# Designing a minibinder for a Thermogladius CopG regulator

The target is a putative CopG-family transcriptional regulator from Thermogladius.

Target sequence: MKRRRFGISLPEELACELDRISREHGLDRSSVIATAVEKYVEGMSHYKNRHECLGVCIAVTEGEPNLRLEEFREVVVGYYHNHAKGLCLNIFVLRGDSNKVLELYYKLKKSSKKTVLVPLH

Starting binder: QENSIHFFFRRGDDYYEIYFPGATTEETRELLKAFLRAAFEDLSDDYYDRLIEVVIRAAVEIFAQLERA

Predicted starting complex, target first:
């Protein structure tokens, strides 16, 4: 087993949460981070290895999403938009090519206050 | 109150669109549930209320946290 060392920089609030979680579970920070990264990588591999996938993407934006929705028409089965108090909640029901689904997710992530991708199948 | 809701979904070759201005918080939750059931119904005949509830809970929690100023 080989280990690689590197430094990371986290927003203060996230760093505090990491410290709290580490204390609560009796784990060092490296262990918590490794688990989180492993989970993330597994999720990405899931999408890369699928011919067709089904999922839901949730994004909070300050206005209309900065997307060309026509570019993603083949994977968007439904779109729910709720605007309130200067924020928009956007929910995309997605089915199709997993590469295209991931492309949509990353584009939303760049321009959203929060983005979550929930694989369903 | 001030939730303006617009959603669409596909069913076969048909396209459905709904606009609901001025929804209350409770109406917003019901519209989201209706949207998800409609959208999932076209994709899968197997889909479970449990999975839909997970998505609804996540969406509502995320939006509520960001609305708190």
């Amino acid at each position: 087993m080989k280990r690689r060392r590197f430094g990371i920089s986290l927003p203060e609030e996230l760093a505090c949460e990491l410290d709290r979680i580490s204390r609560e579970h009796g784990l060092d920070r490296s262990s918590v981070i490794a688990t989180a990264v492993e989970k993330y990588v597994e999720g990405m591999s899931h999408y890369k290895n699928r011919h067709e996938c089904l999922g839901v993407c949730i994004a909070v934006t300050e206005g209309e999403p900065n997307l060309r929705l026509e570019e993603f028409r083949e994977v968007v089965v439904g779109y729910y938009h709720n605007h309130a108090k200067g924020l928009c909640l956007n929910i995309f029901v997605l089915r199709g090519d997993s590469n295209k689904v991931l492309e949509l997710y990353y584009k939303l992530k760049k321009s959203s206050k929060k983005t979550v991708l929930v694989p369903l199948h | 109150q001030e939730n303006s809701i617009h959603f669409f979904f596909r069913r076969g070759d048909d396209y459905y669109e709904i606009y609901f201005p001025g929804a209350t918080t409770e109406e917003t939750r019901e519209l989201l549930k209706a949207f998800l059931r409609a959208a999932f119904e076209d994709l899968s005949d197997d889909y479970y209320d449990r999975l839909i509830e997970v998505v609804i809970r996540a969406a509502v929690e995320i939006f509520a946290q960001l609305e708190r100023a």

Every structure and every effect on binding described here is a computational prediction, not a measurement.

## The helices and the start of the first strand

Is the L66V candidate a stronger binder?

Prediction: Yes, stronger. Binder L66, in the second helix, rests against target L87. The shorter, beta-branched valine keeps that contact and adds target V60 and K113, which suggests that a compact side chain fits here more snugly. Elsewhere, binder Q1 meets target K85, and binder N3 and R10 gain hydrogen bonds to target N82 and the R73 backbone, respectively. This candidate becomes the current lead.

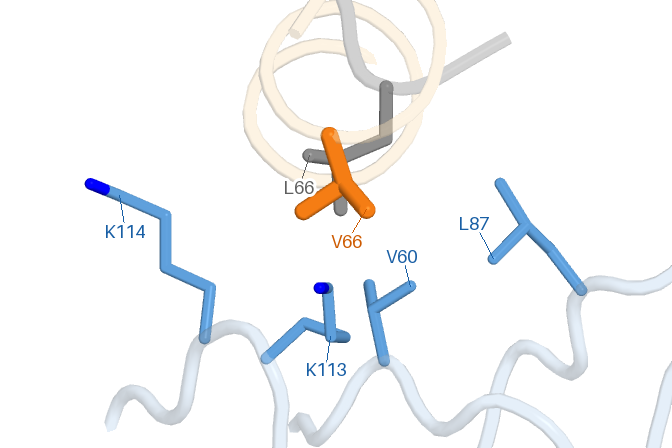
L66V, with the old side chain in gray, the new one in orange, and target V60, L87, K113 and K114 in blue. In every panel, a dashed line is a polar contact in that particular model; the discussion ignores those that don't recur across predictions.

Is T28A+A69Q bad news for binding?

Prediction: No, good news: binding rises. Binder position 28, in the first helix, hydrogen-bonds to target Y80 through its backbone, so alanine keeps the bond that threonine makes. Binder position 69, at the chain's end, has no lasting contact in either form. The contacts do not explain the gain, and both edits pass into the current lead.

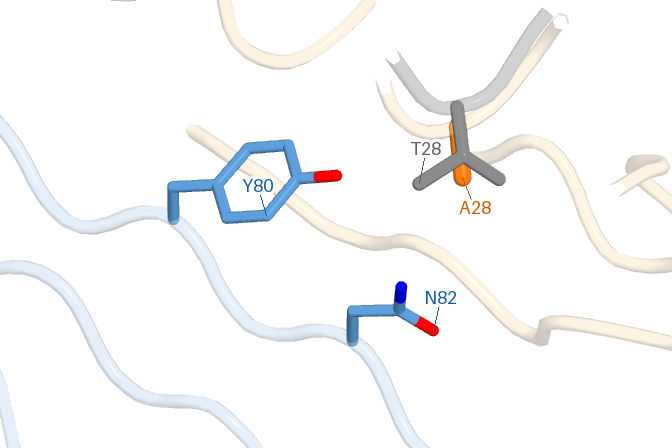
T28A beside target Y80 and N82.

Which direction does binding move with S4P+I5H+L43W?

Prediction: Sharply downward, with no reliable bound structure. In the current lead, binder S4 pairs its backbone with target H83, binder I5 lies against target Y80 and N82, and binder loop residue L43 touches target L54. Proline lacks a backbone NH and may disrupt the strand pairing, while histidine is more polar than isoleucine and tryptophan is bulkier than leucine. Any of these could contribute, and none is kept.

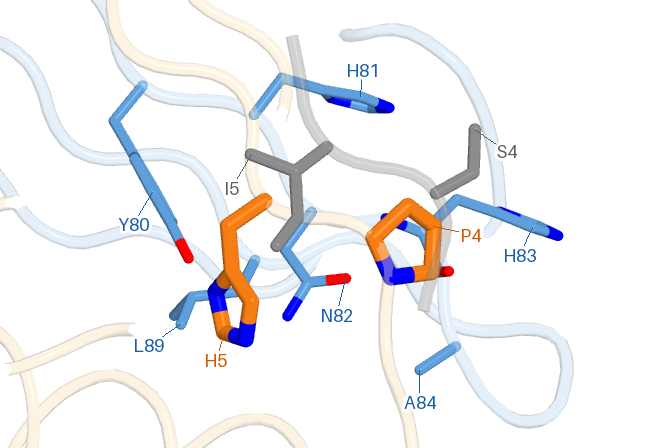
S4P+I5H laid onto the current lead's pose, near target Y80, H81, N82 and H83.

Does L32I+I62V make a stronger binder?

Prediction: No, a weaker one. In the first helix, binder position 32 touches target Y80 and I91 with either side chain. In the second, binder I62 reaches target I58, V60, K114 and V116, whereas valine meets only V60 and L89. Binder A59 and F63 also lose contacts, although binder F35 gains target I91. Looser packing of the second helix is a plausible cause, but the edits are not separated. Both are dropped.

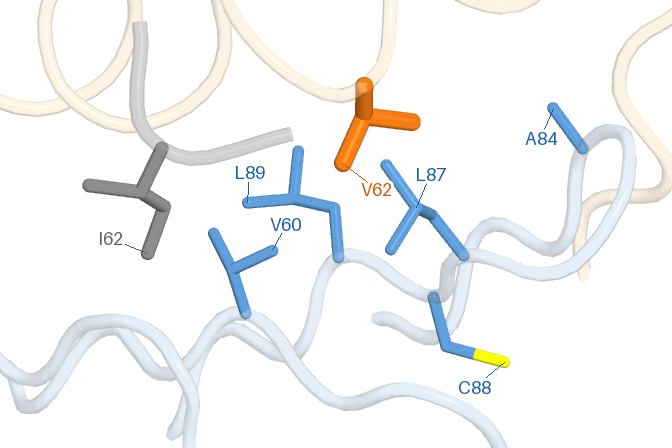
I62V near target V60, L87 and L89, with the old binder laid onto the new pose.

## The first strand and its neighbors

Does F7I spell trouble for binding?

Prediction: No, it's neutral. Binder position 7, in the first strand, leans on target Y80 as either phenylalanine or isoleucine. A branched hydrophobic side chain appears to serve as well as an aromatic ring here. The current lead stays as it is, with F7.

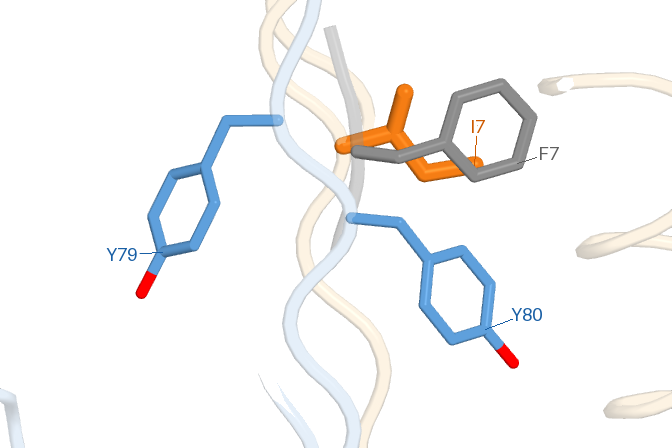
F7I beside target Y79 and Y80.

Which way does binding go with F8L?

Prediction: Downward. Binder F8 pairs its backbone with target Y79 and sets its side chain against target V76 and Y79. Leucine keeps the Y79 interactions but loses V76, probably because it covers less surface than the ring. New hydrogen bonds, from binder D13 to target R73 and from binder Y15 to target V76, apparently do not compensate. The binder keeps F8.

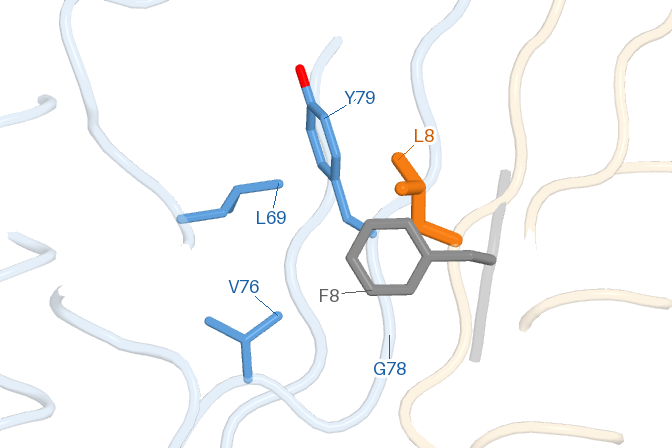
F8L with target L69, V76, G78 and Y79.

Is the I5A+Y47W+V55L candidate a stronger binder?

Prediction: No, it is far weaker, and its position on the target is uncertain. Alanine removes most of the side chain that binder I5 places against target Y80 and N82. In the second helix, binder Y47 only grazes target L120 and binder V55 sits against target V56, and both are enlarged. Lost packing, crowding or both could be responsible. The current lead is unchanged.

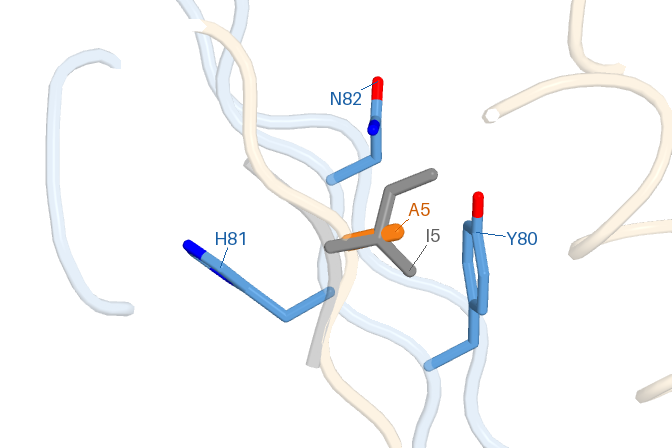
I5A with target Y80, H81 and N82.

## The face of the first helix

Is F35D bad news for binding?

Prediction: Yes, binding suffers badly, and no dependable complex emerges. Binder F35 spreads its ring over target G78, Y79, Y80 and V93, a largely nonpolar patch of strands. Aspartate is short and charged, so it likely both vacates that space and pays a cost for being shielded from water. This single edit points to F35 as an anchor, and the phenylalanine stays.

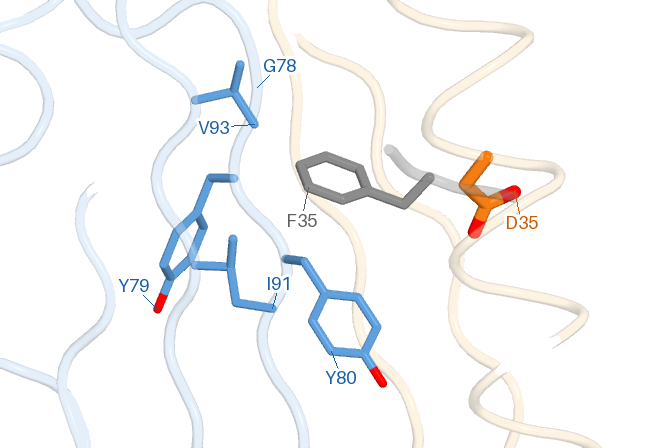
F35D with target G78, Y79, Y80, I91 and V93.

Where does F9V+F35S+I62L take binding?

Prediction: Far downward, with no trustworthy placement on the target. Binder F9, in the first strand, only skims target V77 and G78, whereas binder I62 is well seated among target I58, V60, K114 and V116. Serine removes the binder's F35 ring without adding a charge. That fits the idea that the ring itself matters, though the accompanying edits prevent a firm conclusion. None is carried forward.

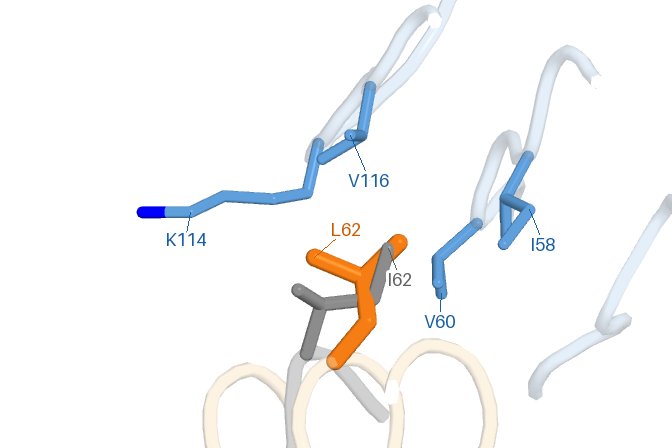
I62L with target I58, V60, K114 and V116.

## The strands and the chain ends

Does S4D+F7I+Y15F give a stronger binder?

Prediction: Yes, stronger. Binder D4 keeps the backbone pairing with target H83, and binder I7 still meets target Y80. The clearest change is in the second strand, where binder Y15 has no persistent contact but F15 settles against target L69, R73 and V76. Binder H6 also gains packing with target H81, while binder F8 gives up target V76.

Removing the tyrosine hydroxyl may let the ring sit against nonpolar atoms. F7I alone is predicted to be neutral, but S4D and Y15F are not tested apart, so this remains an inference. All three edits join the current lead.

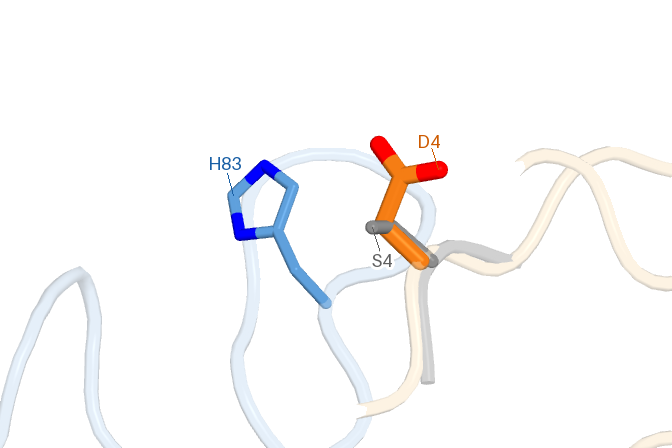
S4D beside target H83.

Does F8Y+A39W hurt binding?

Prediction: Yes, binding suffers. Binder Y8 makes the same contacts as F8, touching target L69 and Y79 and pairing with the Y79 backbone. In the first helix, binder A39 touches target V93, and tryptophan extends to target V77 and G78 as well. More contact need not mean a better fit: the large ring may crowd the helix, or the new hydroxyl at binder position 8 may be poorly accommodated. Neither edit is kept.

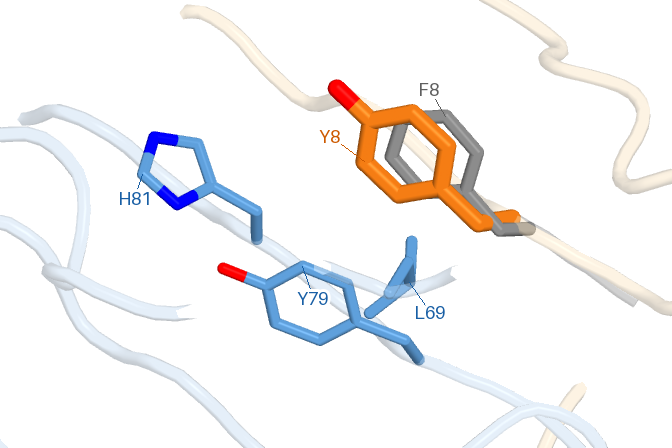
F8Y with target L69, Y79 and H81.

Which direction does binding move with E2R?

Prediction: Nowhere; it stays about flat. Binder position 2, in the opening loop, only brushes target H83 and A84 with either side chain. Reversing the charge probably matters little at such a peripheral spot. The current lead retains E2.

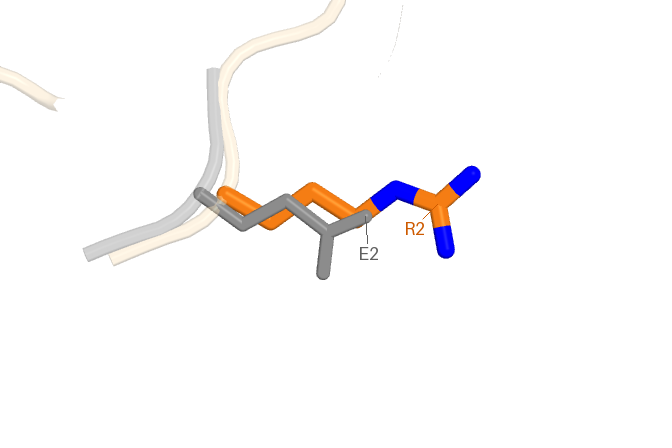
E2R, with no target residue close enough to be drawn.

Is the L31V+V66L candidate a stronger binder?

Prediction: No, it's weaker. Binder position 31, in the first helix, hardly reaches target Y80 before or after. Binder L66 keeps valine's partners, target V60, L87 and K113, but nearby binder A59 loses target I58, and binder I62 loses target I58 and V116. The longer leucine may prop the second helix away from the target. That agrees with the predicted gain from L66V alone, although L31V could contribute. Both edits are dropped.

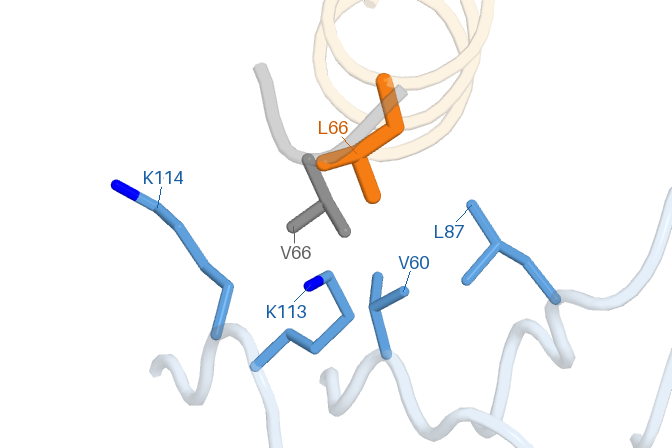
V66L with target V60, L87, K113 and K114.

Is Q65V bad news for binding?

Prediction: No, it's neutral news. Binder Q65, late in the second helix, makes only glancing contact with target K114, and valine has no consistent partner. Unlike its neighbor V66, this binder position seems to contribute little to the interface. The current lead keeps Q65.

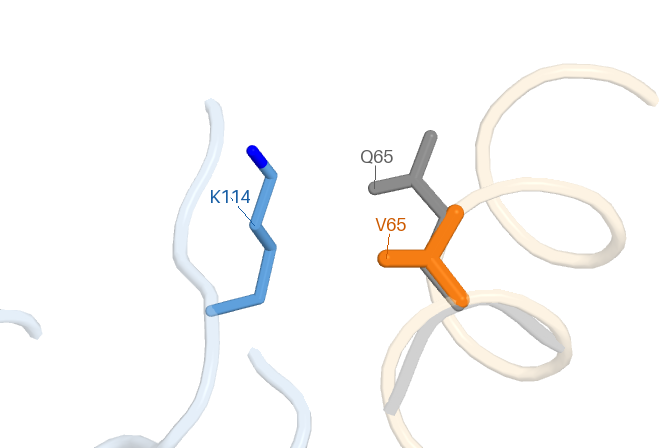
Q65V beside target K114.

## The hydrophobic face and its rim

Which way does binding go with N3S+A39D+I62L?

Prediction: Steeply downward. Binder S3 keeps a hydrogen bond to target N82 but loses asparagine's packing there. Binder D39 gives up target V93 and only skirts target V77, G78 and R95. Binder L62 retains just a faint touch on target V60, losing I58, K114 and V116. Binder F15 and A59 shed contacts too, while binder F40 gains target L54.

A charge beside a nonpolar patch and altered branching in the second helix could each unsettle the fit. The current lead is unchanged.

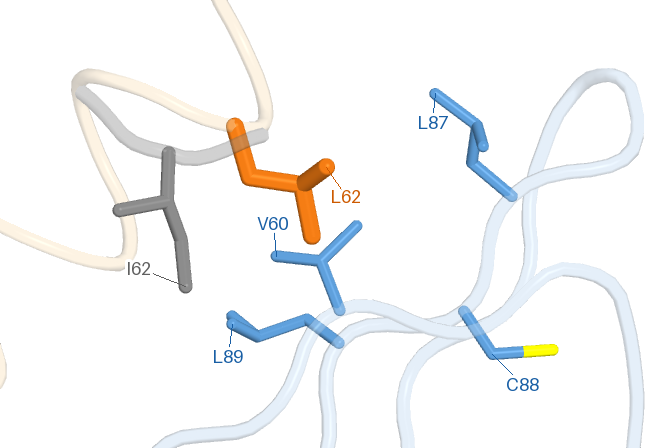
I62L near target V60, L87, C88 and L89, with the old binder laid onto the new pose.

Does F15Y+F40M+Y47F make a stronger binder?

Prediction: No, a weaker one. With its hydroxyl restored, binder position 15 leaves target L69, R73 and V76, and binder F8 also loses target L69. Binder F40, in the first helix, spans target V56, V93 and L120, whereas methionine holds only V93. Binder F47 loses tyrosine's slight contact with target L120 and H121. Packing thins in several places, so the loss cannot be assigned to one edit. None is kept.

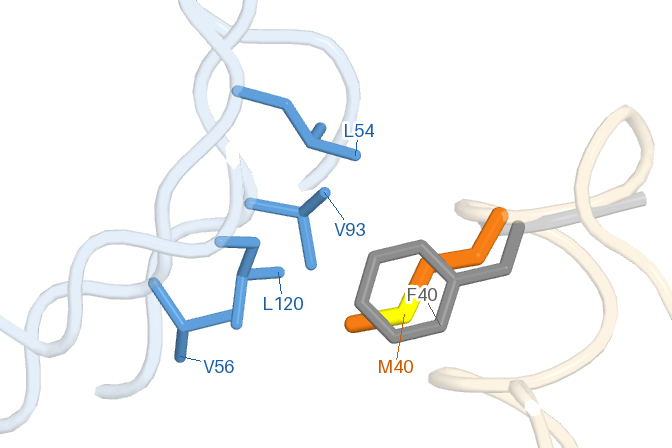
F40M with target L54, V56, V93 and L120.

Does D42Y spell trouble for binding?

Prediction: Yes, binding suffers. Binder D42, in the loop between the helices, forms a salt bridge with target R95. Uncharged tyrosine cannot replace it and scarcely meets the arginine. The lost charge pair is the likely cause, and the binder keeps D42.

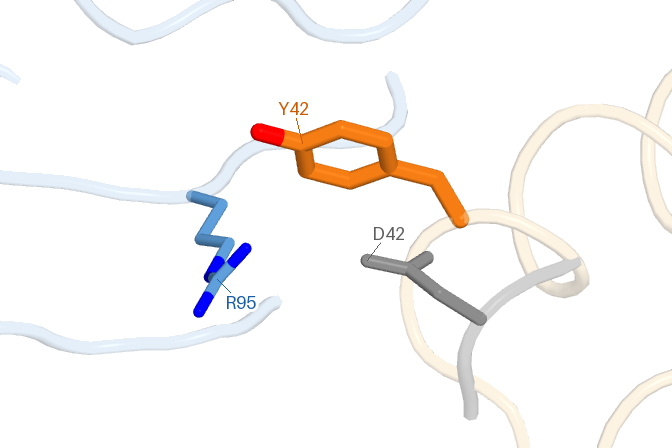
D42Y beside target R95.

Where does I5M+I7L+L32V take binding?

Prediction: Far downward. Binder M5 still touches target Y80 and N82, and binder L7 still touches target Y80. Binder V32 keeps target Y80 but no longer reaches I91. Binder H6 also loses its packing with target H81, and binder F15 loses target L69 and R73. Each edit preserves hydrophobic character, yet together they reshape the cluster around target Y80 and may shift the binder's strands. The candidate is set aside.

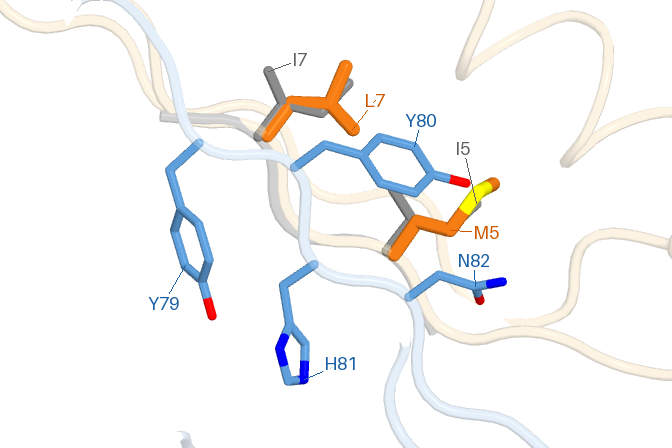
I5M+I7L with target Y79, Y80, H81 and N82.

## The whole interface

The best design overall is the current lead, which carries S4D+F7I+Y15F+T28A+L66V+A69Q. It is predicted to bind far better than the starting binder, and its interface is modelled with confidence.

Final binder: QENDIHIFFRRGDDFYEIYFPGATTEEARELLKAFLRAAFEDLSDDYYDRLIEVVIRAAVEIFAQVERQ

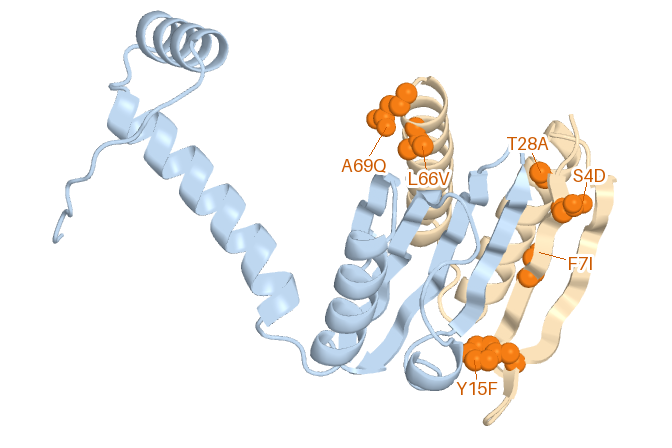
The final complex, with the target in pale blue, the binder in pale orange and the side chains that differ from the start as orange spheres.

The predictions favor a binder that pairs a strand with the target and covers the adjoining hydrophobic surface with helices. Binder positions 4, 6, 8 and 10 make backbone hydrogen bonds to target H83, H81, Y79 and V77, so they call for residues compatible with a strand. Phenylalanine is favored over leucine at binder position 8 and, on evidence from combined edits, over tyrosine at 15.

Around target Y80, the clearest preference is for binder F35, supported by I5 and L32, with either isoleucine or phenylalanine at 7. Near target V93, the favored designs have a small binder A39 and an aromatic F40, and an acidic binder D42 pairs with target R95. Near target V60, the predictions favor beta-branched binder I62 and V66. The preferences at binder positions 5, 32, 39, 40 and 62 rest on combined edits and are less certain, while positions 2 and 65 tolerate the changes tried.

The predictions argue against putting charge into the hydrophobic face, removing the ring at binder position 35 or breaking the salt bridge to target R95. More tentatively, they discourage proline in the pairing strand, bulk at binder position 39, and treating leucine, isoleucine and valine as interchangeable where the packing is close.